Side-chain choices in a minibinder against a Salinimicrobium DUF2059 protein

The surface that this binder covered was a largely helical patch on a DUF2059 domain-containing protein from Salinimicrobium. Two stretches of the target chain formed it, each presenting phenylalanine and leucine side chains, with polar groups nearby. The binder was an 80-residue miniprotein with four helices. Every structure and outcome here was computed, with no affinity measurement behind it.

Target sequence: MKFILTVVFIMMAGFSQHPEISEVRSLYKEAAEEEKAAEKLLKVTAALKDKEPLMHGYYGVAQMMMAKHVGNPFKKLSYFNKGKDYFSEAIEADPKNVELRFLRFTVQAETPGFLNYKQNLGEDKRILLSRTSVLKDEELRQMILAYLLSSKELSASEKKNLK

Starting binder sequence: MTNQERFRELVRRAHQARTPAELDDTMMQIIELLQEHADDLQSQEIVDLFADVIRHYVRQQGPNMPPSIREALYFLLGLG

Each design carried one substitution in the binder and was compared with the template, meaning the best design up to that point.

1. Q35Y was predicted to be harmful. In helix 2, the binder's Gln35 had rested against target Leu77 and Leu115, with its backbone hydrogen-bonded to Asn81. Tyrosine gave no reliable model of the complex, perhaps because a rigid ring fitted poorly where a flexible chain had lain.

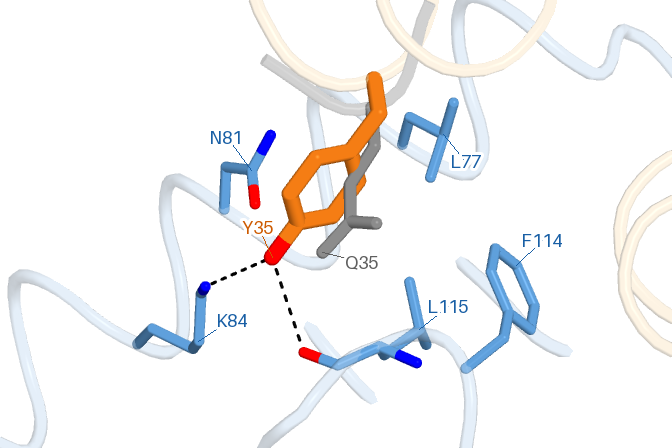
Q35Y is shown with the old side chain in gray, the new one in orange, and target residues including Leu77, Asn81 and Leu115 in blue. Throughout, dashed lines are the polar contacts of just the one model drawn; some don't hold up in repeat predictions, and the text doesn't count them.

2. L76R was also harmful in the prediction. Leu76, in binder helix 4, had touched target Pro73 and Leu77, and the arginine variant could not be placed with confidence. A charged group was probably a poor partner for those nonpolar residues.

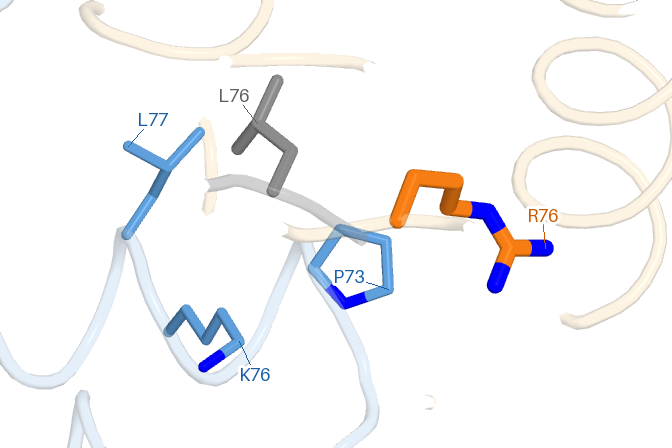
L76R is overlaid on the template's pose, beside target Pro73, Lys76 and Leu77.

3. For F75K, the predicted effect was harmful. Phe75 of binder helix 4 had reached both target stretches, meeting Lys76 in one and Pro112, Phe114 and Leu115 in the other. Lysine left the binding mode uncertain, plausibly because it removed a broad ring and brought positive charge near target Lys76.

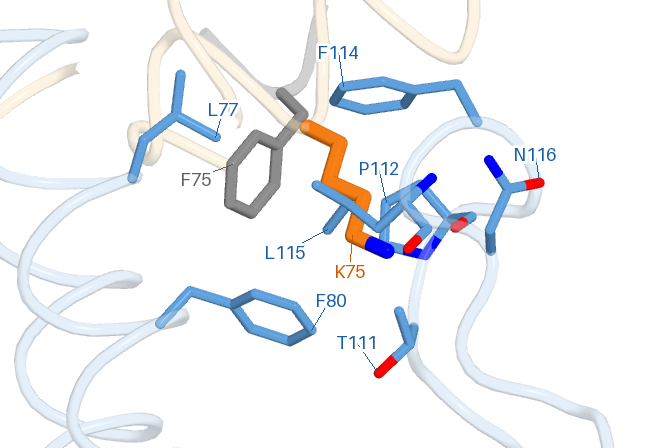
F75K is superimposed on the template's pose, near target Pro112, Phe114 and Leu115.

4. I31S was computed to be harmful. The binder's Ile31, in helix 2, had leaned on target Phe114. No dependable complex emerged with serine, which was likely too small and polar to cover that ring.

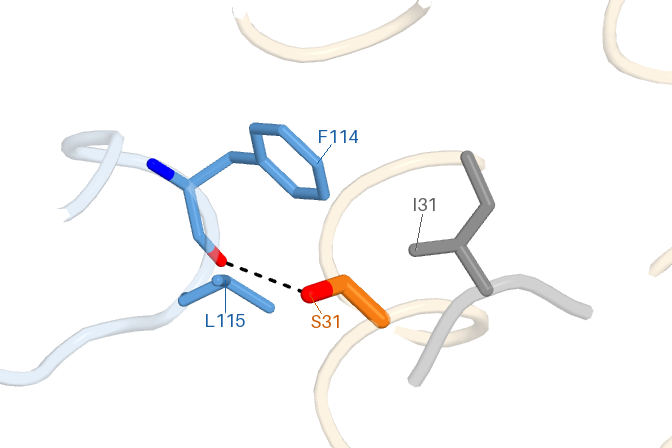
I31S appears with target Phe114 and Leu115.

5. I46V was predicted to be harmless, ranking about level with the template, and was not carried forward. Both side chains touched target Phe74 from binder helix 3, so isoleucine's extra carbon seemed dispensable.

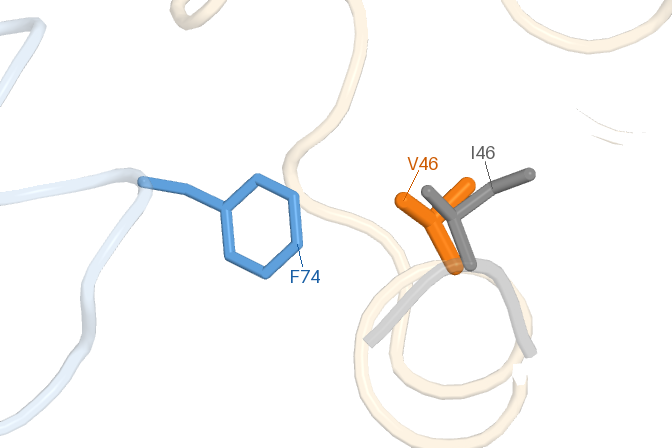
I46V is drawn next to target Phe74.

6. The prediction marked E71Y as harmful. In helix 4, the binder's Glu71 had lain against target Pro112 and hydrogen-bonded to the backbone of Gly113 and Phe114. Tyrosine yielded no trustworthy pose. A carboxylate can accept bonds from neighboring backbone amides, an arrangement that a phenol probably could not reproduce.

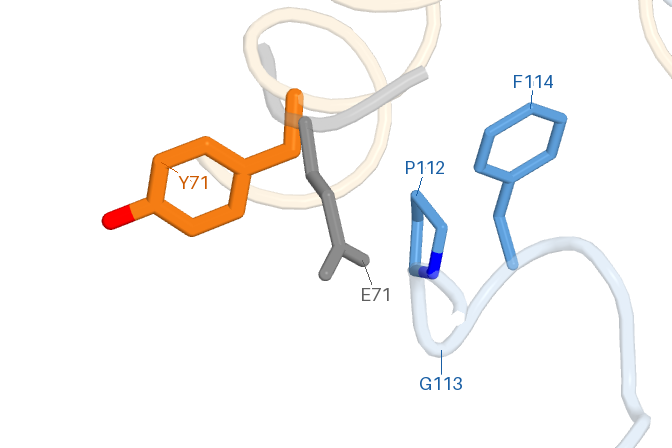
E71Y is shown beside target Pro112, Gly113 and Phe114.

7. F50W came out of the calculation as harmful. Phe50, in binder helix 3, had sat against target Pro73 and Phe74. Although tryptophan kept the position aromatic, the complex became uncertain, suggesting too little room for a larger ring.

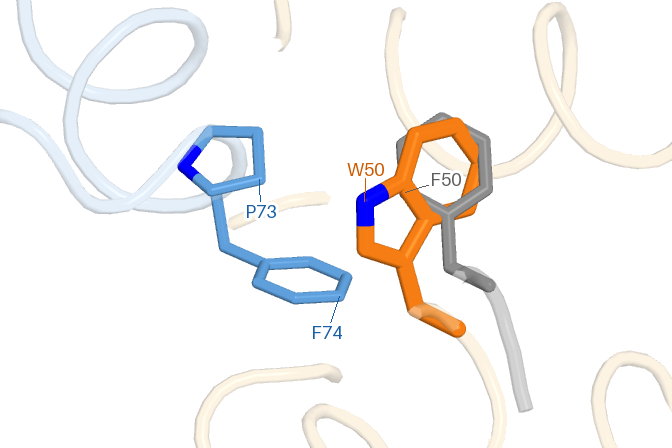
F50W appears alongside target Pro73 and Phe74.

8. E71V was predicted to be harmful too, and gave no convincing placement. Valine's side chain could not replace the binder glutamate's hydrogen bonds to the backbone of target Gly113 and Phe114. With both a large and a small replacement faring worse, the loss of those bonds was a likelier cause than size.

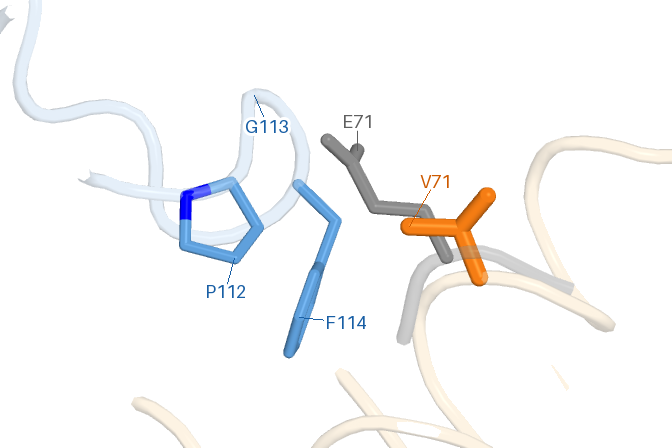
E71V is drawn with target Pro112, Gly113 and Phe114.

9. L34A was predicted to be very helpful, and this design became the template. Leu34 in binder helix 2 had contacted target Phe74 and Leu77, whereas alanine touched only Phe74. Elsewhere, the binder's Phe7 and Gln42 gained contact with Phe74, and Gln42 formed a hydrogen bond to target Ser78. The smaller side chain may have let the binder settle more closely around the target's ring.

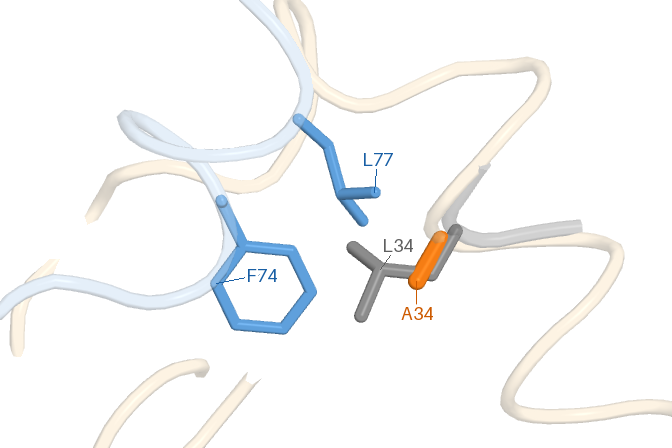
L34A is shown near target Phe74 and Leu77.

10. I31A was strongly harmful in the prediction. Binder position 31 lost its hold on target Phe114, and the binder's Gln35 lost its packing and hydrogen bond with target Leu115. New contacts from binder Gln42 to target Asn72 and Lys75 evidently did not compensate. Like serine, alanine seemed too short for this position.

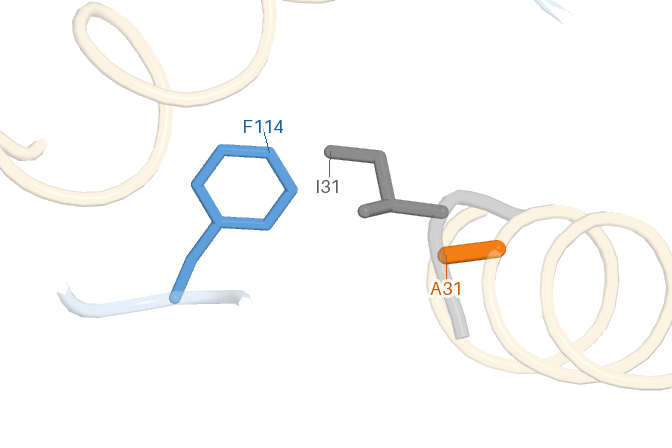
I31A appears beside target Phe114.

11. S68I was computed to be helpful and joined L34A in the template. Ser68, in binder helix 4, had only grazed target Phe114, while isoleucine packed against it. A larger, branched hydrocarbon presumably buried more of the ring.

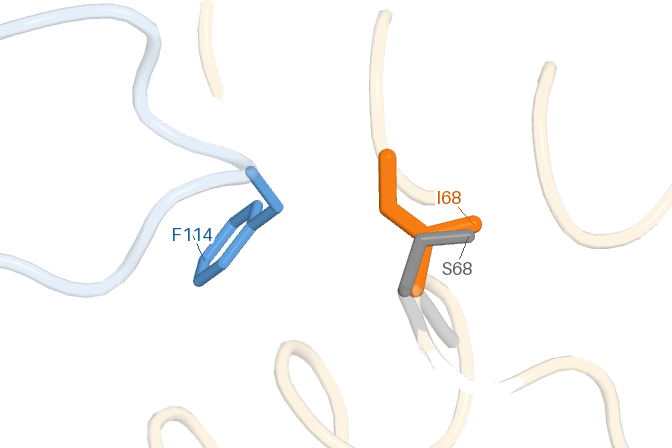
S68I is drawn alongside target Phe114.

12. Q35F was predicted to be very harmful. Phenylalanine kept the contacts with target Leu77, Asn81 and Leu115 and added Phe80, but gave up glutamine's hydrogen bond to the Leu115 backbone. Although binder Phe75 gained contact with target Lys76, the binder's Ile31, Ala38 and Glu71 lost their packing against target Phe114, Ser78 and Pro112, respectively. As with tyrosine, the ring may have both removed a useful amide and disturbed the surrounding fit.

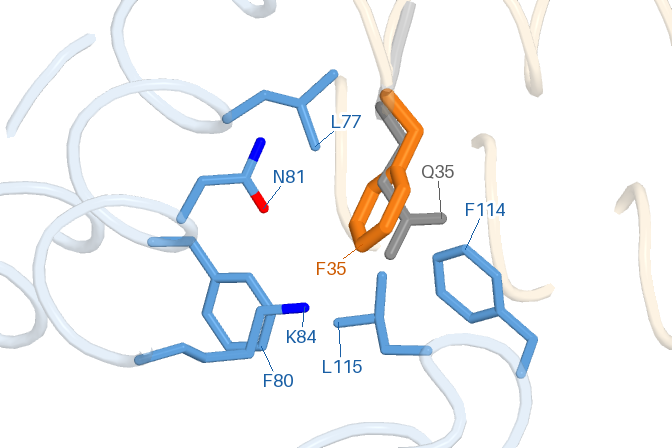
Q35F is shown among target Leu77, Phe80, Asn81 and Leu115.

13. The prediction rated Q42W harmless, with no clear gain, so the template kept glutamine. From a binder loop, Gln42 had touched target Phe74 and Lys75 and hydrogen-bonded to Ser78. Tryptophan preserved these interactions, adding packing against Ser78 and a bond from its own backbone to target Asn72. The contacts did not explain why this brought no benefit.

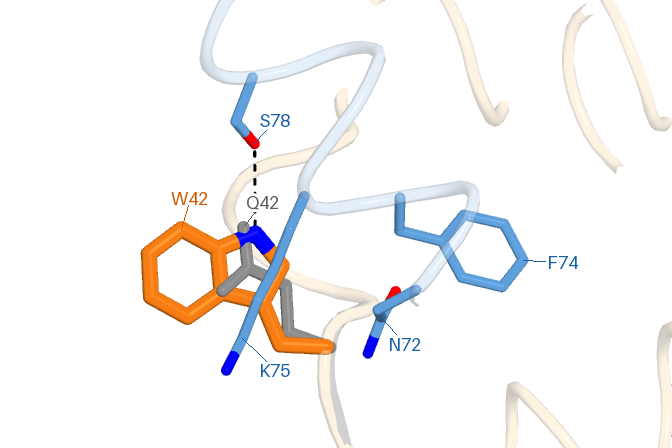
Q42W appears with target Asn72, Phe74, Lys75 and Ser78.

14. F75W was predicted to be helpful and was carried into the template. The binder's Phe75 had been touching target Pro112, Phe114 and Leu115. Tryptophan retained them and also reached target Lys76 and Leu77. Its wider ring apparently bridged the two stretches better, consistent with the poor result when lysine removed the ring.

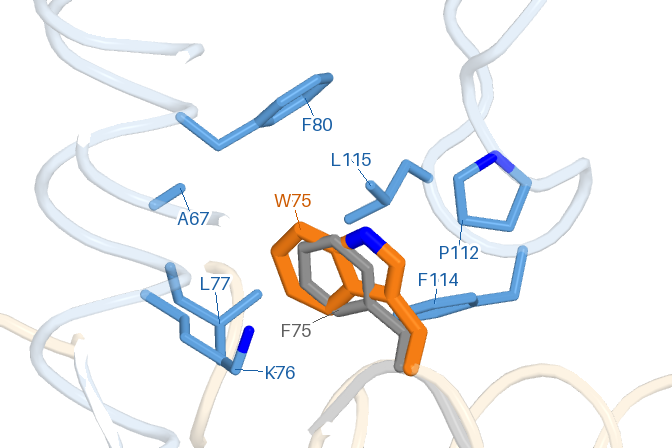
F75W is drawn amid target Lys76, Leu77, Pro112, Phe114 and Leu115.

15. A34L, which restored the starting residue, was computed to be severely harmful. Leucine still touched target Phe74, but binder Gln35 parted from target Leu77, and target Ser78 lost both its packing with binder Ala38 and its hydrogen bond with binder Gln42. Bulk here again seemed to hold nearby residues away from the target.

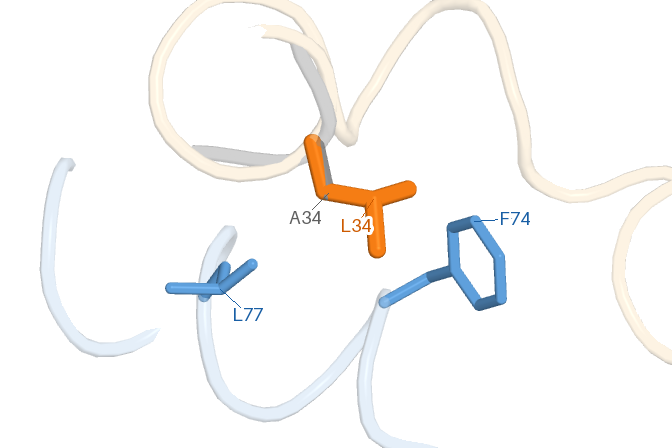
A34L is shown beside target Phe74 and Leu77.

16. Q42E was harmless by prediction, ranking about the same, and the template stayed unchanged. Glutamate kept glutamine's hydrogen bonds to target Asn72 and Ser78 and its contacts with Phe74 and Lys75. Binder Gln35 traded its Leu77 contact and Leu115 hydrogen bond for interactions with target Phe114, while the backbone of binder Asp39 bonded to Ser78. These shifts may have roughly cancelled.

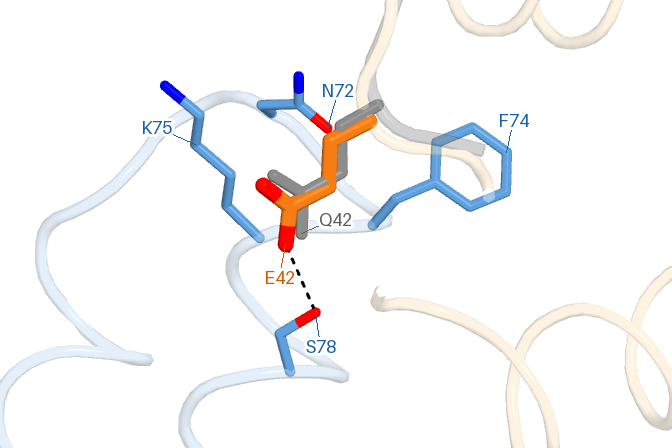
Q42E appears near target Asn72, Phe74, Lys75 and Ser78.

17. A34E was predicted to be very harmful. The binder's Ala34 had rested on target Phe74, and glutamate left no credible model of the complex. It probably reintroduced the crowding suspected for leucine while placing a charge against a nonpolar ring.

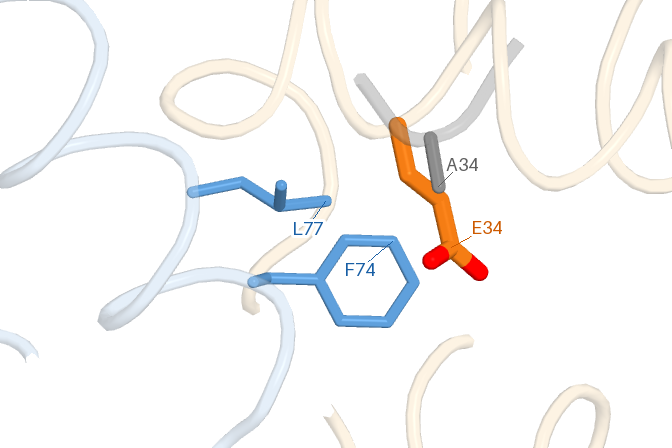
A34E is drawn with target Phe74 and Leu77.

The best design of the series was L34A/S68I/F75W, which ranked far above the start and had a confidently predicted interface.

Its sequence was: MTNQERFRELVRRAHQARTPAELDDTMMQIIELAQEHADDLQSQEIVDLFADVIRHYVRQQGPNMPPIIREALYWLLGLG

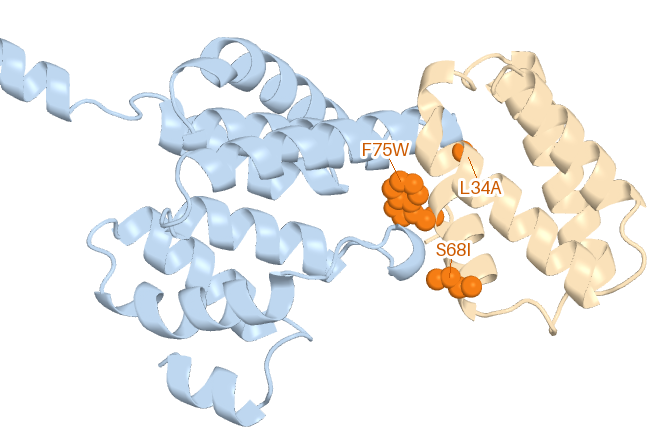
The whole final complex is shown with the target in pale blue, the binder in pale orange, and the L34A/S68I/F75W side chains as orange spheres.

Overall, the predictions favored a binder that fitted closely around the target's Phe74 and Phe114. At Phe74, they preferred a small alanine at binder position 34 and phenylalanine over tryptophan at 50, with binder Phe7, Ala38, Leu41, Ile46 and Val47 completing the surround. At Phe114, they preferred more substantial hydrophobic groups, namely isoleucine at binder positions 31 and 68 and tryptophan at 75. That tryptophan also reached target Leu77, where the binder's Leu76 supplied further nonpolar contact.

The favored polar residues were the binder's Gln35 and Glu71, both hydrogen-bonded to the target backbone in the segment from Gly113 to Leu115. Binder position 42 tolerated tryptophan or glutamate, and 46 tolerated valine. The predictions argued against bulk at 34, short side chains at 31, aromatic rings at 35, loss of the carboxylate at 71, and charged side chains at 34, 75 or 76.